The target is a secreted protein from Actinomycetota, possibly a single domain of it.

Target sequence: MVNSGLWVGILTALTALGASSITARATLRAAQAQVATTAKAEALREQRERRRSAYRELMSCAHAFNTVTWQIDDVDAAHGRESKERLLTRMCERIGPAIGDMNRAMHEVRLDGPAEVSDAADHVRNTARWVQRSLRALVGDQSVERRDAYDAAYRDFRAAYVTFIGLAREALEVENT

Starting binder sequence: MTEFYKKARKLQRDNPNGASEENIPLLEKIFEEYIEEEDPDEEELEEAEEEYEELIIIYEANDLL

All structures and binding effects here are computed estimates, and none has been tested experimentally.

## Round 1: I57V

Introducing I57V into the binder leaves its predicted affinity about the same. I57, in helix 3, rests against target V162 and I165, while the shorter valine reaches only I165. The extra carbon appears dispensable. The starting design remains the parent sequence.

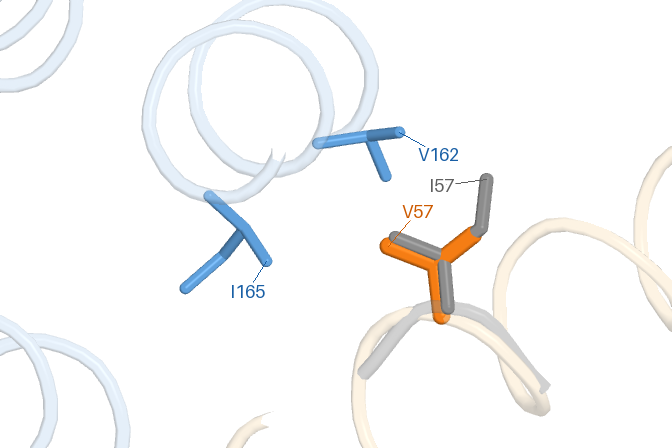
I57V beside target V162 and I165, with the old side chain gray, the new one orange and target residues blue. Dashes in these pictures mark polar contacts in a single prediction; only those that persist from model to model count as bonds in the text.

## Round 2: R9I, I58Y, L65K

Together, R9I, I58Y and L65K greatly weaken the predicted interaction. The variant cannot be placed reliably, so only the old contacts offer clues. R9, in helix 1, lies against target W70 and forms a salt bridge with D73, which isoleucine cannot do. I58 meets target Y161, and the terminal L65 meets M59 and L172, nonpolar contacts that may suit a bulky tyrosine or charged lysine poorly. The edits are dropped.

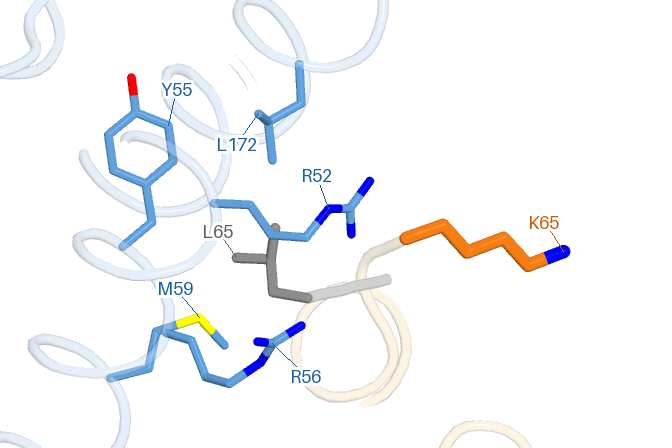
L65K, overlaid on the earlier design's pose, near target R52, Y55, R56, M59 and L172.

## Round 3: R9E, Q12M, L64G

The R9E, Q12M, L64G variant's modeled binding underperforms the parent sequence. E9 touches and hydrogen-bonds to target W70, but puts a negative charge beside D73, where a salt bridge had been. M12 loses the glutamine's contact with W70, and G64 gives up target R169 and only grazes R52. Charge repulsion is a plausible cause, though not isolated here. None is kept.

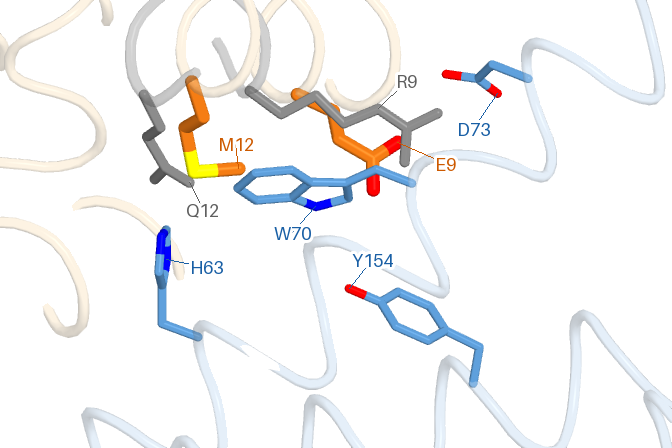
R9E and Q12M with target H63, W70, D73 and Y154.

## Round 4: E54Q

Introducing E54Q raises the binder's predicted affinity. This helix 3 residue still lies against target R158 and V162, but a hydrogen bond to R158 replaces the salt bridge. Binder Y5 gains a hydrogen bond to target Y154 and binder I58 reaches V162, while L65 loses target L172. A neutral amide may suit this partly nonpolar spot and let its neighbors settle closer. The variant becomes the parent sequence.

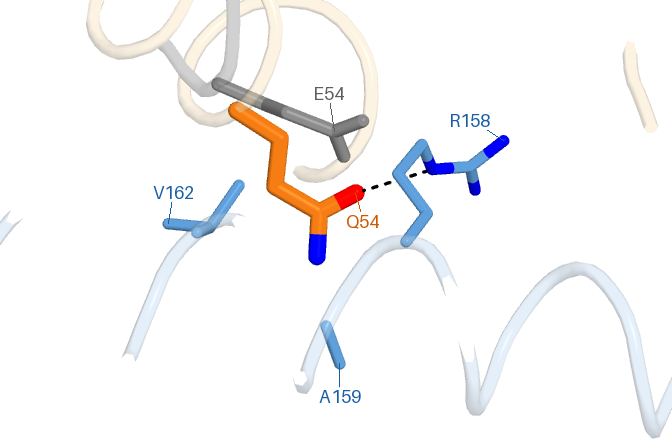
E54Q with target R158, A159 and V162.

## Round 5: I57W, N62L, L65D

The combination of I57W, N62L and L65D leaves the modeled interaction about as strong, although the pose shifts. W57 extends its reach to target G166 and R169, and L62 settles against target M59 and S60. D65 leaves M59, and its backbone hydrogen bonding moves from target R56 to R48 and R52. Binder E60 loses its salt bridge to R169, so gains and losses may cancel. The parent sequence stands.

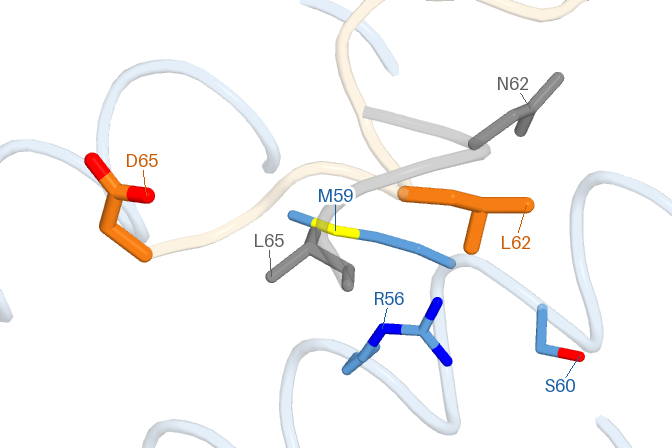
L65D and N62L near target R56, M59 and S60, with the old binder overlaid on the new pose.

## Round 6: M1Y, E47N, N62M

The M1Y, E47N, N62M variant's predicted binding falls short of the parent sequence. Y1 gains contact with target D151 and Y154, N47 loses a faint contact with target R155, and M62 only brushes target M59, as asparagine did. These contacts do not explain the decline. The edits are discarded.

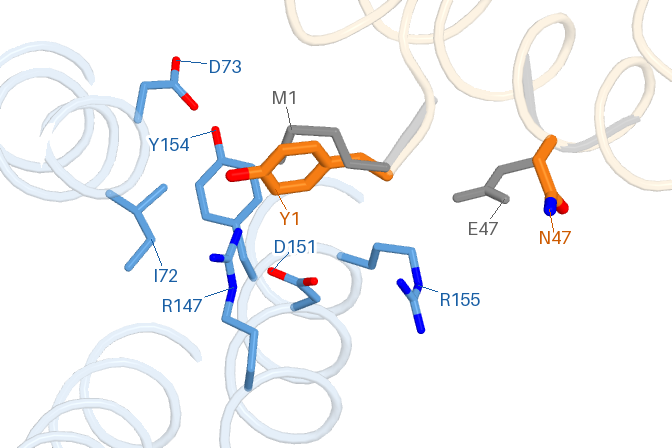
M1Y and E47N with target I72, D73, R147, D151, Y154 and R155.

## Round 7: R13H, E51H, L65R

Introducing R13H, E51H and L65R sharply lowers predicted affinity, and no dependable bound structure emerges. In the parent sequence, R13 lies against target W70 and pairs with D74, while E51 pairs with target R158. Histidine, mostly neutral, would replace either charge poorly. R65 would also bring positive charge near target M59 and R56. Any of these could contribute, and none is kept.

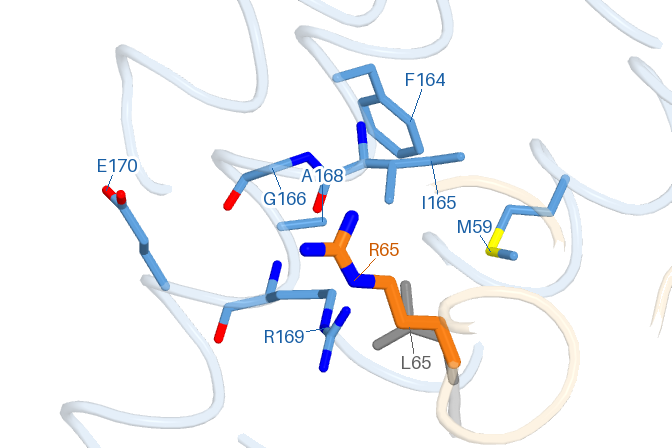
L65R, overlaid on the earlier design's pose, near target M59, I165, R169 and their neighbors.

## Round 8: Q12A

Q12A has little effect on the predicted interaction. Alanine still touches target W70, suggesting that the glutamine amide adds little. Elsewhere, binder L64 shifts its backbone hydrogen bond from target R52 to R56, and binder E51 loses its salt bridge to R158, with no evident net cost. The parent sequence is unchanged.

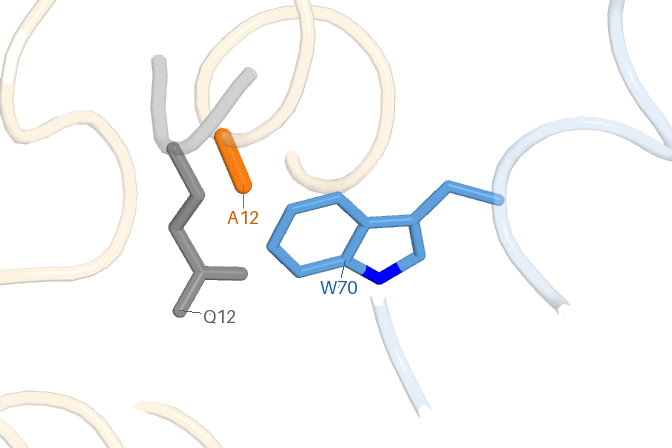
Q12A beside target W70.

## Round 9: I57V

The I57V variant's modeled binding, now with Q54 present, parallels the parent sequence. This time valine keeps contact with target V162 as well as I165. The position seems to accept nonpolar side chains of different sizes. I57 stays.

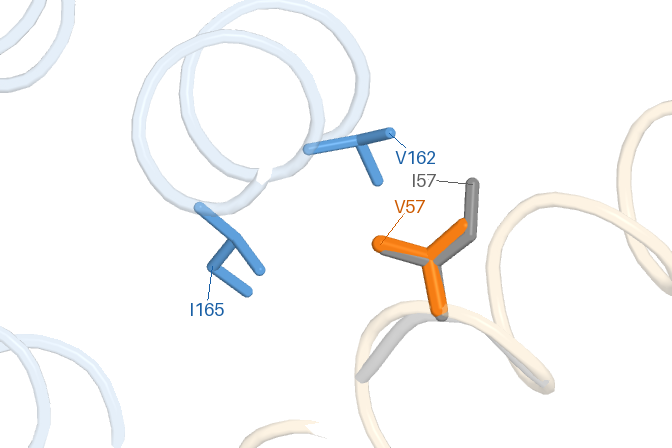
I57V with target V162 and I165.

## Round 10: L11F

Introducing L11F improves predicted affinity. Neither leucine nor phenylalanine at this helix 1 position makes steady contact with the target, so the contacts do not explain the gain. The ring may steady the binder's own fold, but that is conjecture. F11 joins the parent sequence.

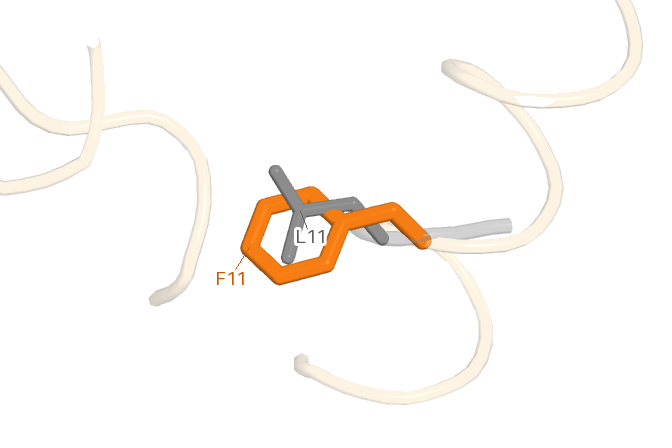
L11F, with no target residue close enough to be drawn.

## Round 11: Y5R, Q54R, L64M

Together, Y5R, Q54R and L64M severely weaken the predicted interaction, leaving no trustworthy pose. Y5 and Q54 both sit against target R158, so arginines there would probably repel it. Y5's hydrogen bond to target Y154 may also go. M64 is a milder change, replacing a leucine that touches target V174, but its share is unknown. All are dropped.

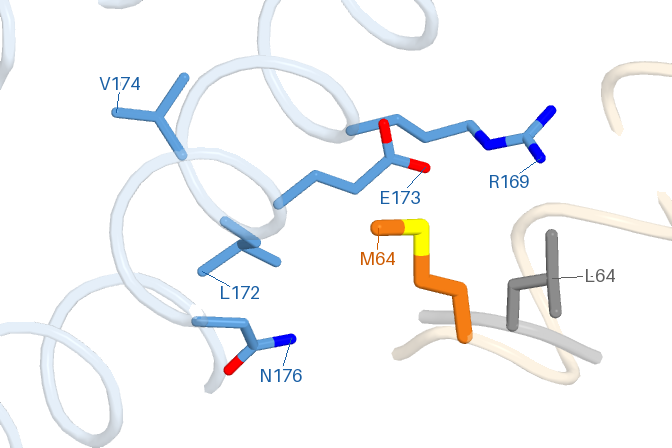
L64M with target R169, L172, E173, V174 and N176.

## Round 12: E3K, Y52L, D63S

The E3K, Y52L, D63S variant's predicted binding outperforms the parent sequence. None of these positions, in helices 1 and 3, steadily touches the target before or after. Binder R9 gains contact with target I72 and D73, though it also nears the like-charged R147, and binder L64 and L65 lose backbone hydrogen bonds. The benefit looks indirect, perhaps through the fold or the reduced negative charge, and cannot be assigned to one edit. All three are carried forward.

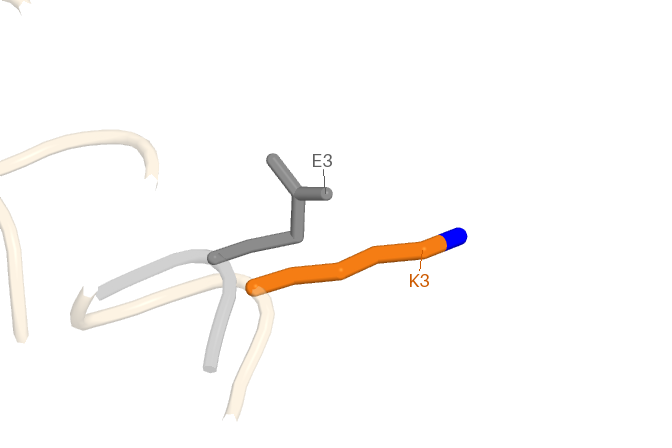
E3K, with no target residue near enough to be shown.

## Round 13: Q12A, E21A, A61V

Introducing Q12A, E21A and A61V raises predicted affinity. A12 retains contact with target W70, and loop position 21 stays clear of the target. In helix 3, A61 touched target I165, and the larger valine also reaches M59. Binder N62 and L65 now engage target H63, N62 through a hydrogen bond. Better filling of a nonpolar patch is a likely explanation, although A61V is not tested alone. This variant becomes the parent sequence.

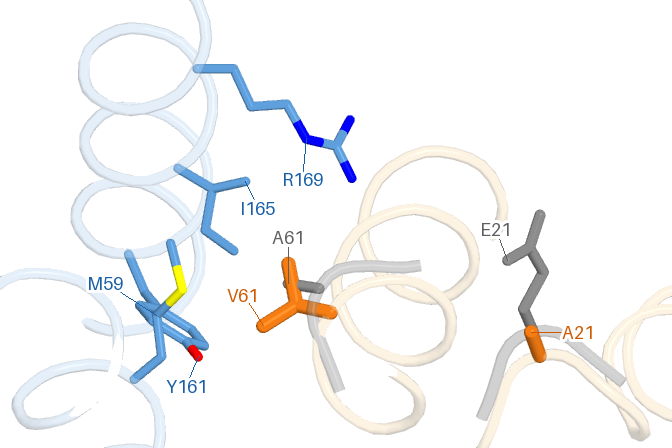
A61V and E21A with target M59, Y161, I165 and R169.

## Round 14: P16D, E50F, E60A

The combination of P16D, E50F and E60A weakens the modeled interaction. Loop residue P16 had skimmed target H63 and W70, E50 had skimmed target R155, and E60 had formed a salt bridge with target R169. None of the replacements holds a steady contact. The salt bridge is the clearest loss, though removing proline could also loosen the loop. The edits are not kept.

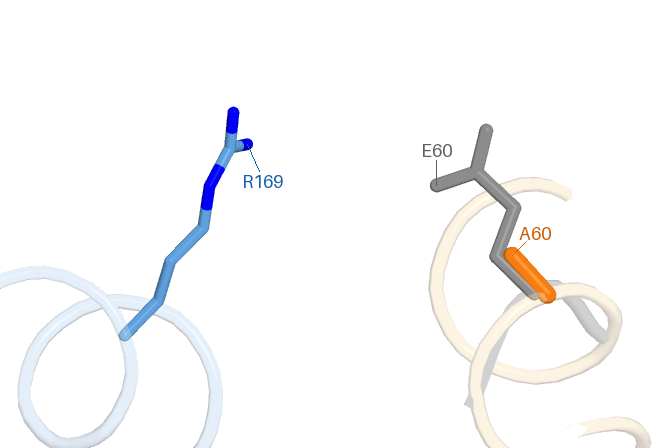
E60A beside target R169.

## Round 15: A19D

The A19D variant's predicted binding underperforms the parent sequence. A19, in a loop, rests against target W70, and aspartate loses that contact. Binder R9 also loses close contact with target I72 and D73, although binder L55 now reaches W70. A carboxylate probably fits poorly against the tryptophan ring, where a methyl group can sit without shedding tightly held water. A19 stays.

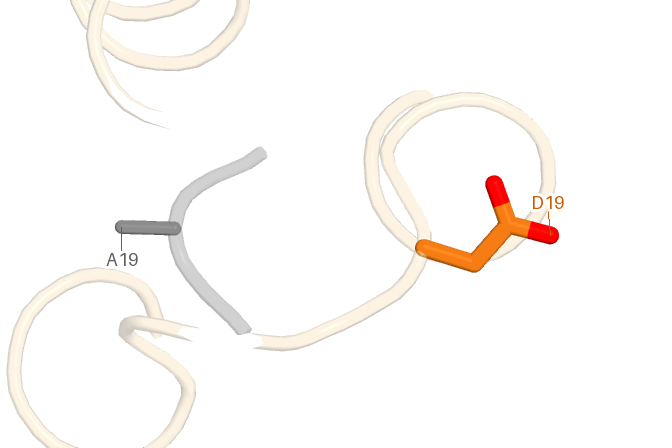
A19D, with the old binder overlaid on the new pose and no target residue close enough to be drawn.

## Round 16: K6H, A12M, E60Y

Introducing K6H, A12M and E60Y greatly lowers predicted affinity. H6 only grazes target D73, as lysine did, and M12 still touches target W70. Y60 forfeits the salt bridge to target R169, and binder L65 loses target H63. Both variants with methionine at 12 fare worse, as do both that replace E60, but always alongside other edits. The parent sequence is retained.

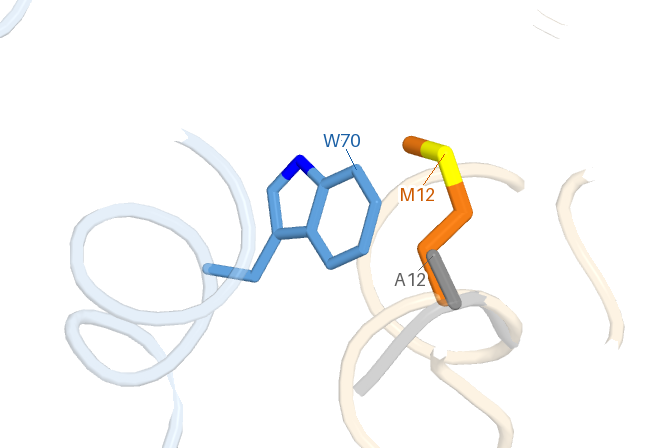
A12M beside target W70.

## What the predictions favor

The best design is the round 13 variant, carrying E3K, L11F, Q12A, E21A, Y52L, E54Q, A61V and D63S. Its modeled interface is confident, and its predicted binding is far better than the starting design's.

Final binder sequence: MTKFYKKARKFARDNPNGASAENIPLLEKIFEEYIEEEDPDEEELEEAEEELEQLIIIYEVNSLL

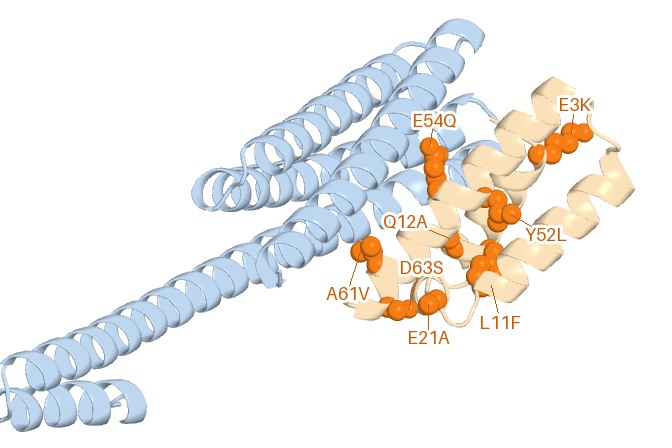
The final complex, with the target pale blue, the binder pale orange and side chains that differ from the start shown as orange spheres.

Around target W70, the predictions favor binder arginines at 9 and 13, which lie against the tryptophan and pair with D73 and D74. Alanine suits 19 and suffices at 12. Beside target R158, they favor neutral Q54 and retain aromatic Y5.

Along target M59, Y161, V162 and I165, they favor nonpolar binder residues: I57, which tolerates changes in size, I58, V61 and L65. Binder E60 pairs with target R169, and N62 hydrogen-bonds to target H63. Positions away from the interface also matter, as F11 shows.

The predictions disfavor aspartate at binder position 19. Less certainly, because these edits come in groups, they disfavor replacing R9, R13 or E60, placing methionine at 12, and putting positive charge at 5, 54 or 65, close to the target's own arginines.